# A helical minibinder against an XRE family regulator

The starting design is a 63-residue minibinder whose two helices lie against an XRE family transcriptional regulator from the Microgenomates group.

Target: MPFFSDNIANYITGPLTNLENPDKVKAFYIKLAALAKQLGHEPFWAFLSGTDPIKNPKVSAQEVYRRDTEQIAKSDLMIAYVGENSIGTGEEIEYAKSINLPVIIMYEKGDVVSRMLKGNPAVKKEIIFETEDDAVNQLTDYLSSLRHPQ

Starting binder: MKMSEKKRERLIQQYKDLKEFLLEFTELKKNTKDKEDRKDYSEVVKDILELMIFILIELIESQ

Predicted complex (target, then binder):
């Protein structure tokens, strides 16, 4: 009964602006959140935090920062797509380091990812994937290997 | 286990956001001619609906 046995909070994040294929990237984040929920985790997804400037134009930059860092601080794990560059994602990973939050980074095979990011000590796992199905399989293996909180 | 008011408000907001995405991806699926993209959008719609159901169950069970 995975839906009733685990409260491991996953903060799912990645680039949200200036994307080549924003609908496909959002679909990928939704797929990751659905997977986390199916495995009994509690997903929080940055793209649904009310920071979309079109949907939430009244939310100040200060409030966005506060909401996102508060949610990160309440999480047990960060899952970060880093296949496209994002200053914001890099800032979130560094914040995760400052609070000893483990980070999984995910990117496509062949992508060039900054060594500053890959060398960040918060990064505990790199998932390099060829397809979204491959990404899901590798993330499933990792999330399933985590011990339940005791 | 009782749900805090803050968590309830967060779940409600997530449900509203997912509903907006549901409408967006349903429209994309309807308007897309590419067979591969239509399949991808159908899968996303399914994932969104599943997440919305999970949220509703949590909200109902917390009453």
């Amino acid at each position: 009964m995975p839906f009733f046995s685990d409260n491991i909070a996953n903060y799912i994040t990645g680039p949200l602006t200036n994307l080549e294929n924003p609908d496909k990237v959002k679909a990928f984040y939704i797929k990751l959140a659905a997977l986390a929920k199916q495995l009994g985790h509690e997903p929080f997804w940055a793209f649904l935090s009310g920071t979309d400037p079109i949907k939430n134009p009244k939310v100040s930059a200060q409030e966005v920062y506060r909401r996102d860092t508060e949610q990160i601080a309440k999480s047990d794990l960060m899952i970060a797509y880093v296949g496209e560059n994002s200053i914001g994602t890099g800032e979130e990973i560094e914040y995760a380091k400052s609070i000893n939050l483990p980070v999984i980074i995910m990117y496509e095979k062949g992508d060039v990812v900054s060594r500053m990011l890959k060398g960040n000590p918060a990064v505990k796992k790199e998932i390099i994937f060829e397809t979204e199905d491959d990404a899901v399989n590798q993330l499933t293996d990792y999330l399933s290997s985590l011990r339940h909180p005791q | 286990m009782k749900m805090s008011e803050k968590k309830r408000e967060r779940l409600i907001q997530q449900y509203k956001d997912l509903k907006e995405f549901l409408l967006e991806f349903t429209e994309l699926k309807k308007n897309t001619k590419d067979k591969e993209d239509r399949k991808d959008y159908s899968e996303v719609v399914k994932d969104i609906l599943e997440l919305m159901i999970f949220i509703l169950i949590e909200l109902i069970e917390s009453q």

Binder helix 1 sets L18 and F21 against target W45, L48 and I30. Helix 2 follows a target helix, with binder L51 touching A33, A34, K37 and W45. Salt bridges ring these hydrophobic contacts. All structures and binding outcomes here are computed, and none is measured. Each variant is built on the best design so far, called the incumbent, and mutations always refer to the binder.

## The charged rim

The first variant pairs E20->W with F54->Y. Binder E20 forms a salt bridge with target K55, and F54 rests against target K37. Predicted affinity falls below the incumbent's. Both new rings touch the same lysines, but tryptophan cannot pair with a charge, which may explain the loss.

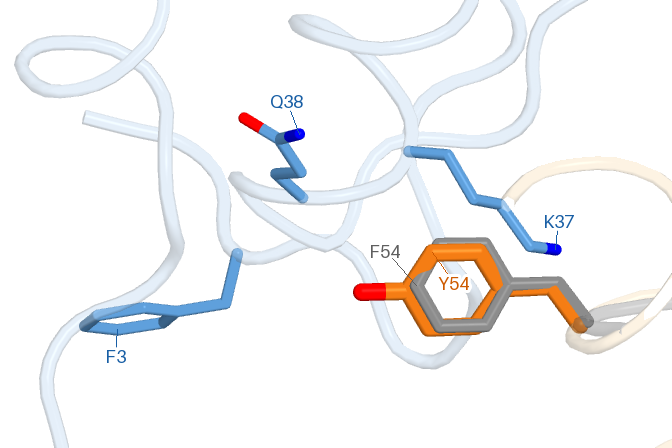
F54->Y near target F3, K37 and Q38, with the old side chain gray, the new one orange and target residues blue. Dashes in these pictures mark polar contacts in a single prediction; a bond that most other predictions lack is treated as absent in the text.

R10->M replaces an arginine that pairs with target E42 and leans on F44. The modelled binder is about as potent as the incumbent. Methionine keeps the F44 contact, suggesting that the salt bridge is dispensable. The starting design stays.

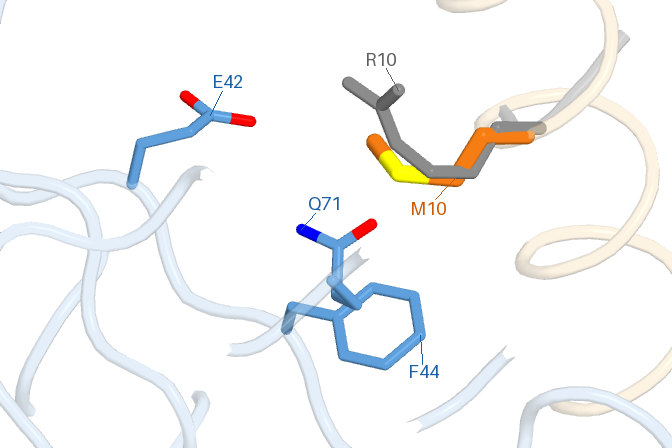
R10->M beside target E42, F44 and Q71.

## Along the target helix, from D23 to Q38

Here F25->Y and E50->F are examined. Binder F25 lies on target D23 and A27, while E50 hydrogen-bonds to target Q38. Predicted binding is enhanced, and both mutations are carried forward. Y25 adds hydrogen bonds to the backbone of D23 and A27, and F50 covers A34, K37 and Q38. Either the polar anchor or the broader packing could be responsible.

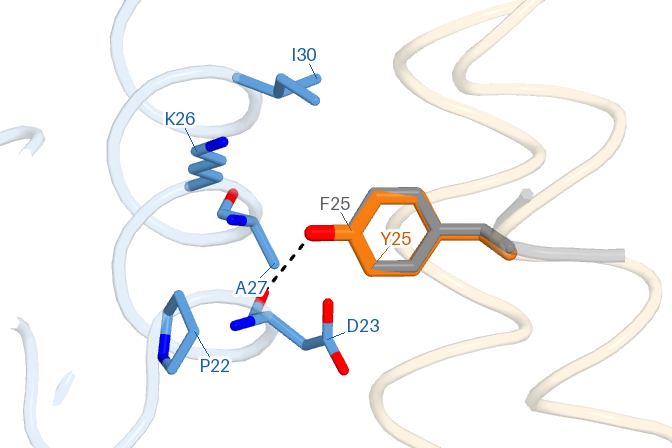
F25->Y among target D23, K26, A27 and I30.

The next variant combines D17->E, E24->Q, Y25->F and F50->V. The outgoing residues respectively touch target L48, pair with K55, bond to the D23 and A27 backbone, and cover A34, K37 and Q38. Against the incumbent, the set lowers predicted affinity. E17 still meets L48, but the salt bridge and backbone bonds vanish, and V50 reaches only Q38. These losses may add up.

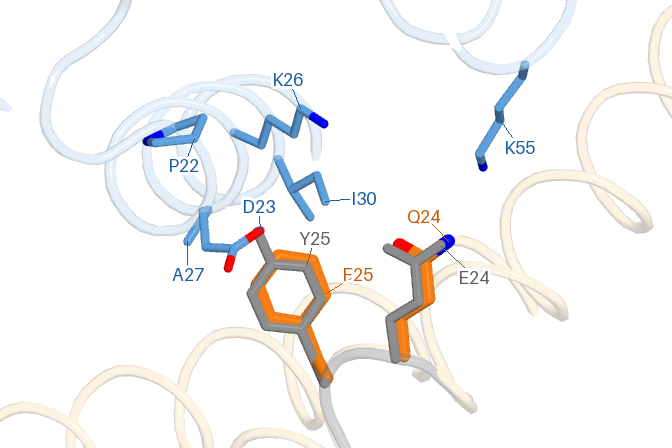
Y25->F and E24->Q with target D23, A27 and K55.

D17->W, Y25->A, D37->W and L51->Y alter the binder's L48 contact, backbone anchor, salt bridge to target K24 and packing around A33 and A34. The variant is predicted to bind far more weakly than the incumbent. The model cannot place it reliably, so lost anchoring and overcrowding are only guesses at the cause.

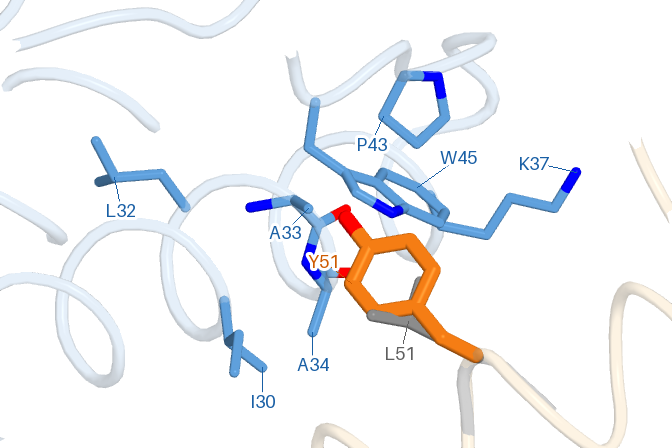
L51->Y, laid onto the earlier design's pose, near target A33, A34, K37 and W45.

Q14->W replaces a glutamine on target W45, while Y25->R replaces the backbone-bonding tyrosine. Predicted affinity drops steeply. W14 reaches target F44, W45 and L48, and R25 pairs with D23, but the tyrosine's bonds disappear and binder F21 loses F47, L48 and K55. The new contacts may come at the expense of a well-seated helix 1.

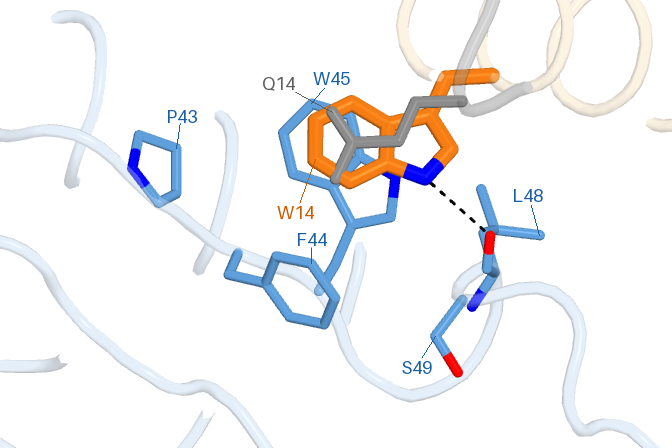
Q14->W beside target F44, W45 and L48.

## The edges near K31, K24 and F44

E43->D shortens a binder side chain that now only grazes target K31. Computed potency matches the incumbent's, and the mutation is not kept. D43 has no lasting partner, but there was probably little to lose.

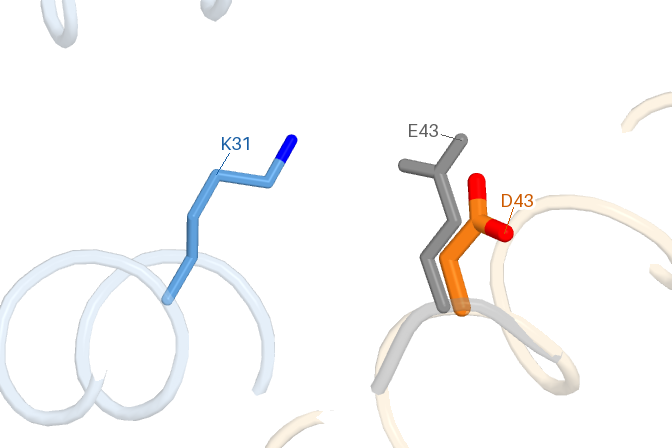
E43->D near target K31.

Here D40->Y is examined, at a binder position with no persistent target contact. Predicted binding is essentially unaffected, so the incumbent stands. Y40 lies against target K24, A27 and E132, hydrogen-bonding to E132 and the K24 backbone. Binder Q14 and F21 lose contacts, but similar losses recur in other neutral variants and explain little.

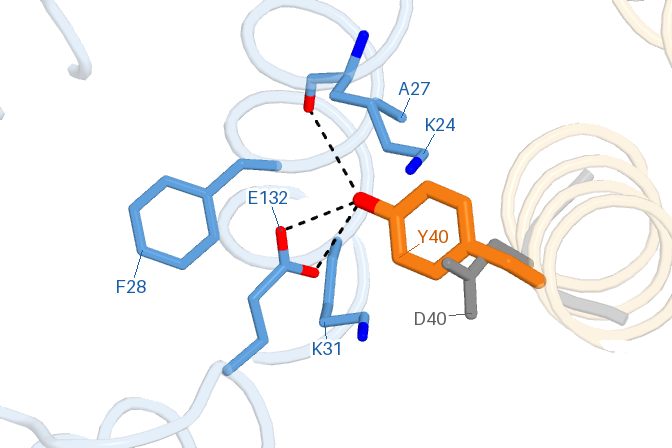
D40->Y among target K24, A27, F28 and E132.

R10->M returns on the current incumbent, where the arginine touches target F44 without its salt bridge. Predicted affinity stays at baseline, and R10 remains. Methionine again meets F44, consistent with a contact that needs only a nonpolar stretch of side chain.

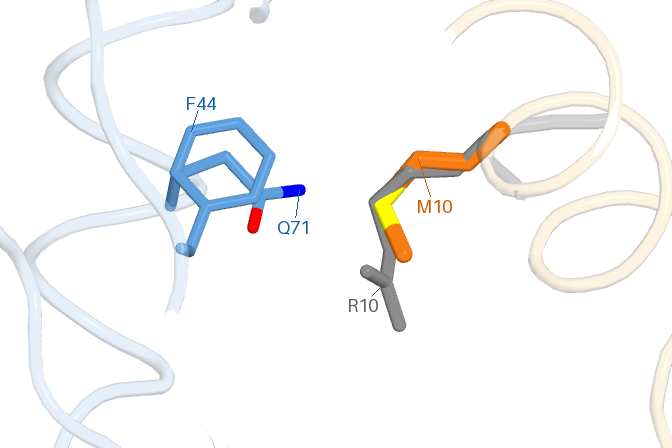
R10->M near target F44 and Q71.

## The surfaces around W45 and L48

L51->D replaces the leucine nestled among target A33, A34, K37 and W45. In the model, this variant binds far more weakly than the incumbent and has no reliable placement. This single mutation isolates the importance of position 51. Burying a carboxylate against alanines and tryptophan probably costs too much, even with K37 nearby.

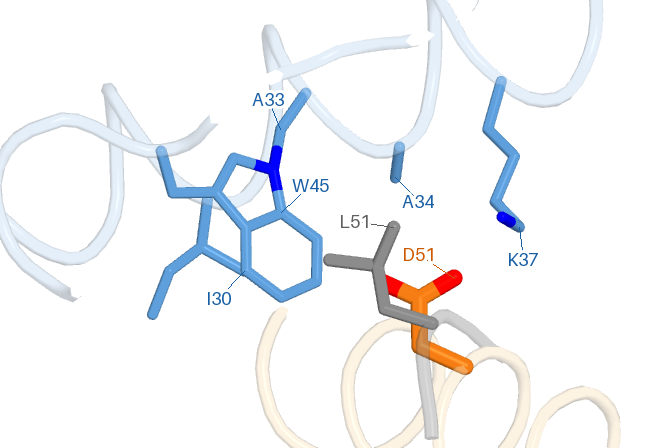
L51->D among target I30, A33, A34, K37 and W45.

D17->G removes a side chain resting on target L48. Predicted affinity is retained, without displacing the incumbent. Glycine hardly reaches L48, so the original contact seems to contribute little.

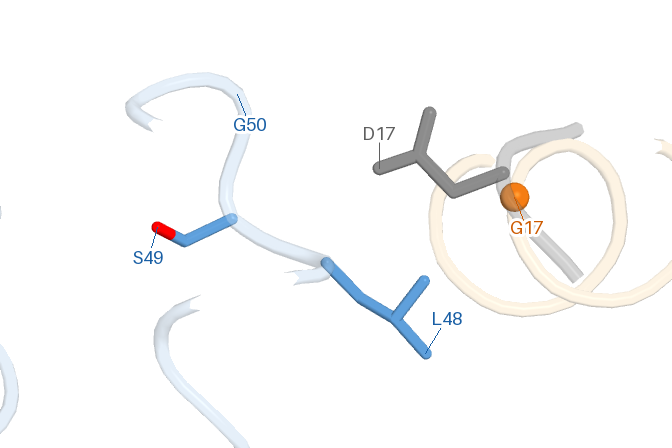
D17->G beside target L48, S49 and G50.

## Helix 2 and its neighbors

K19->Q, D40->Y, F54->L and E58->D arrive together. Binder K19 and D40 have no stable partners, while F54 touches target K37 and E58 pairs with it. The combination is predicted to make the binder more potent, and all four are carried forward.

Q19 stays free, Y40 repeats its bonds to target K24 and E132, and L54 and D58 both keep K37. Binder R10 regains its E42 salt bridge, and Q14 bonds to the P43 backbone. Since D40->Y alone is neutral, the gain seems to need at least one of the others, perhaps through closer seating beside K37.

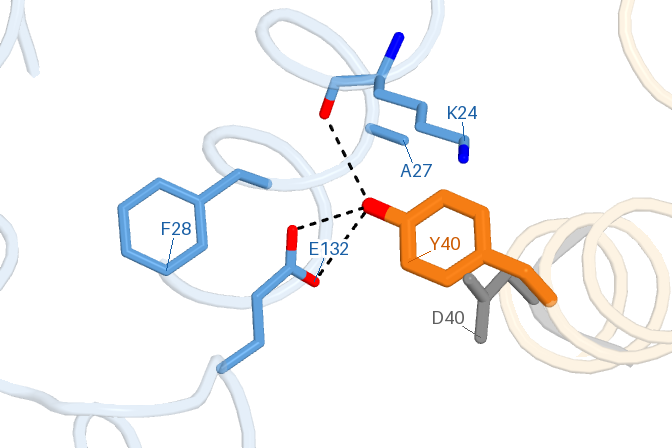
D40->Y with target K24, A27, F28 and E132.

Here Y40->W and D47->W are examined. Y40 bonds to target K24 and E132, and D47 touches target A34. Predicted binding is greatly diminished. W40 still lies on K24 and A27 but loses E132 and both hydrogen bonds, while W47 meets K31 and A34. Lost polar anchoring, excess bulk or both could be the cause.

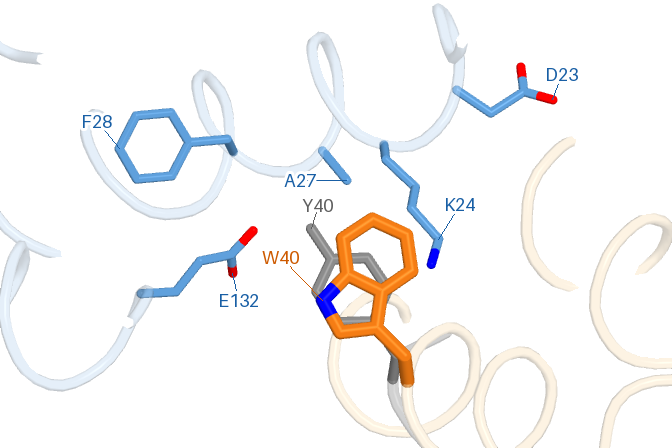
Y40->W near target K24, A27 and E132.

The next set is M1->Y, L11->F, L28->M and F50->L. Binder M1 is free, L11 skims target E42, L28 touches D23, and F50 now touches only Q38. Computed affinity holds at baseline, and none is adopted. Y1 finds target F3 and F11 settles on E42, while M28 and L50 keep the old partners. Position 50 apparently need not be aromatic here.

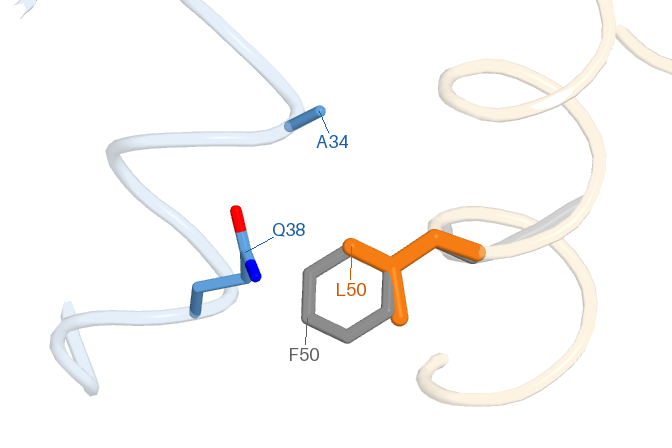
F50->L beside target A34 and Q38.

Y41->F and D47->E change a tyrosine that brushes target D23 and K24 and an aspartate on target A34. The variant is expected to bind about as strongly as the incumbent, which stays. F41 rests on D23, while E47 only skirts K31 and A34. Both conservative swaps seem tolerated.

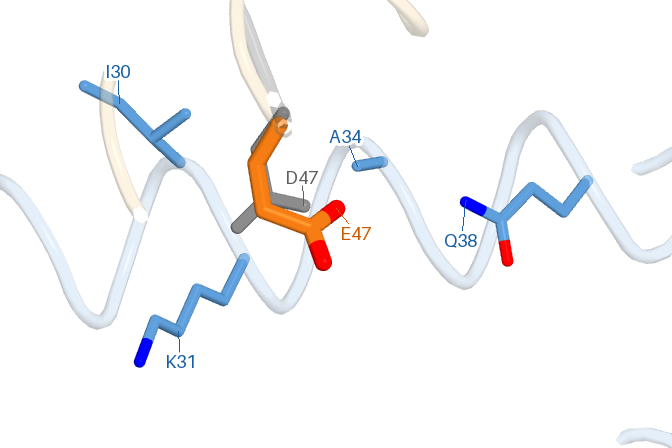
D47->E near target K31, A34 and Q38.

L28->K, D47->S, F50->L and L51->S change the binder's contacts with target D23, A34, Q38 and the patch beside W45, respectively. Predicted affinity declines. K28 gains a salt bridge to D23, S47 meets K31 and L50 keeps Q38, but S51 makes only slight contact with A34. Losing the leucine's packing is the likeliest cause, given L51->D.

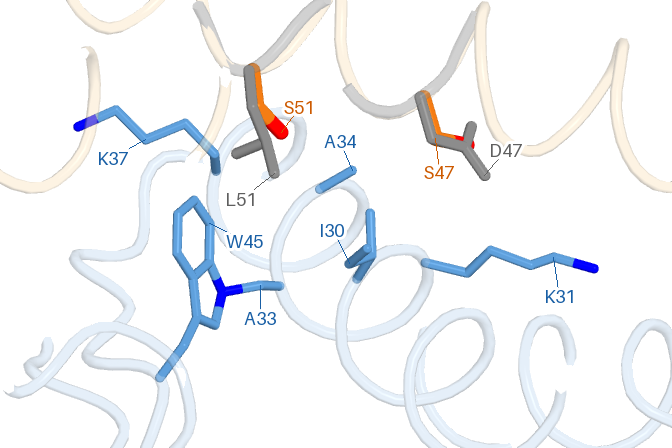
L51->S and D47->S with target K31, A33, A34, K37 and W45.

K2->R changes a binder loop residue with no regular partner, and Y40->F removes the hydroxyl from the ring bonded to target K24 and E132. Modelled potency is lower than the incumbent's. R2 remains free, while F40 lies on D23, K24 and A27 without hydrogen bonds. Three salt bridges disappear elsewhere and one forms. As with tryptophan, the result suggests that the hydroxyl matters in this background.

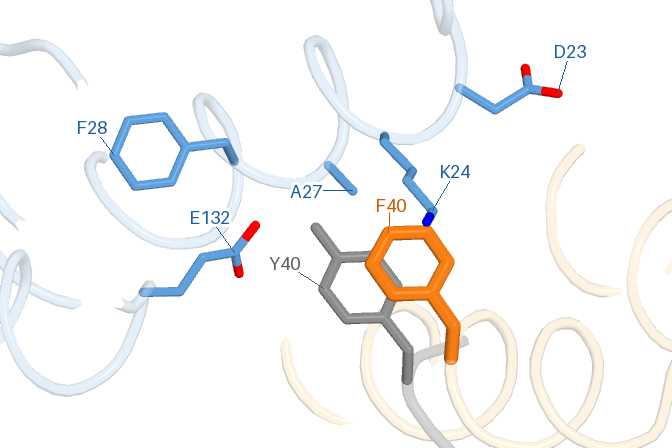
Y40->F among target D23, K24, A27 and E132.

Here V44->T is examined, at a binder valine resting on target A27. Predicted binding is enhanced, and the mutation is kept. The similarly shaped threonine still touches A27, while binder Y41 settles onto D23 and K24 and R10 onto E42. A small shift in seating is possible, but the contacts do not clearly explain the gain.

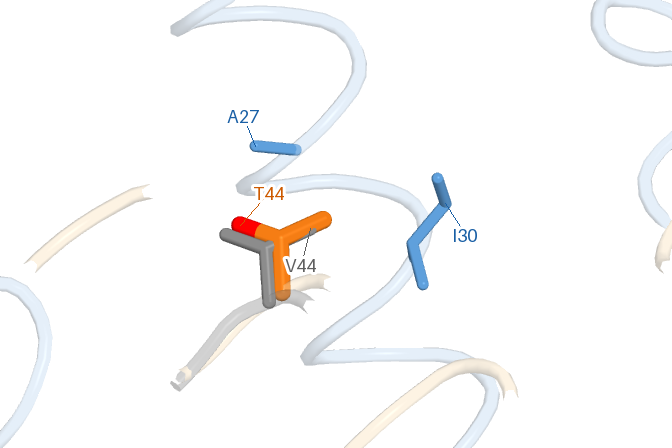
V44->T beside target A27 and I30.

## What this target wants

The best design overall carries K19->Q, F25->Y, D40->Y, V44->T, E50->F, F54->L and E58->D. It has a confidently modelled interface and is predicted to bind far better than the start.

Final binder: MKMSEKKRERLIQQYKDLQEFLLEYTELKKNTKDKEDRKYYSETVKDILFLMILILIDLIESQ

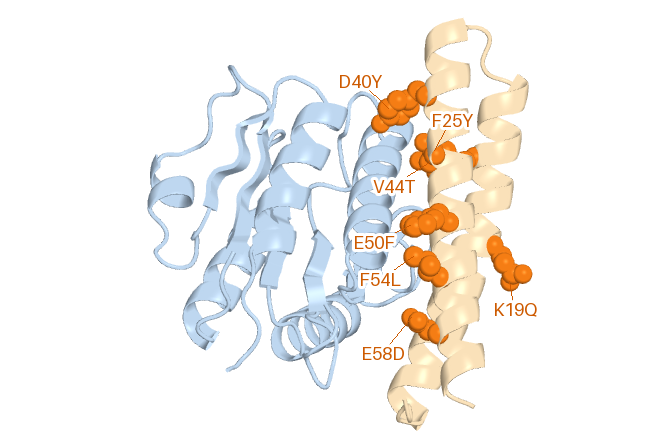
The final complex, with the target pale blue, the binder pale orange and side chains that differ from the start as orange spheres.

The predictions favor a hydrophobic center, with binder L51 against target A33, A34, K37 and W45. Binder L18, F21 and I48 complete it around W45, L48 and I30, though they are never mutated. The predictions also favor tyrosines at binder positions 25 and 40, which combine packing with hydrogen bonds around target D23, K24, A27 and E132, although neither shows a gain in isolation. Threonine is preferred over valine at 44, and phenylalanine or leucine suits 50. Binder L54 and D58 offer target K37 packing and an opposite charge, while positions 10, 17 and 43 tolerate some change.

Above all, the predictions argue against putting a charge at binder position 51. With less certainty, since other mutations accompany them, they disfavor serine or tyrosine there, replacement of Y25 or Y40, and added tryptophans along the interface.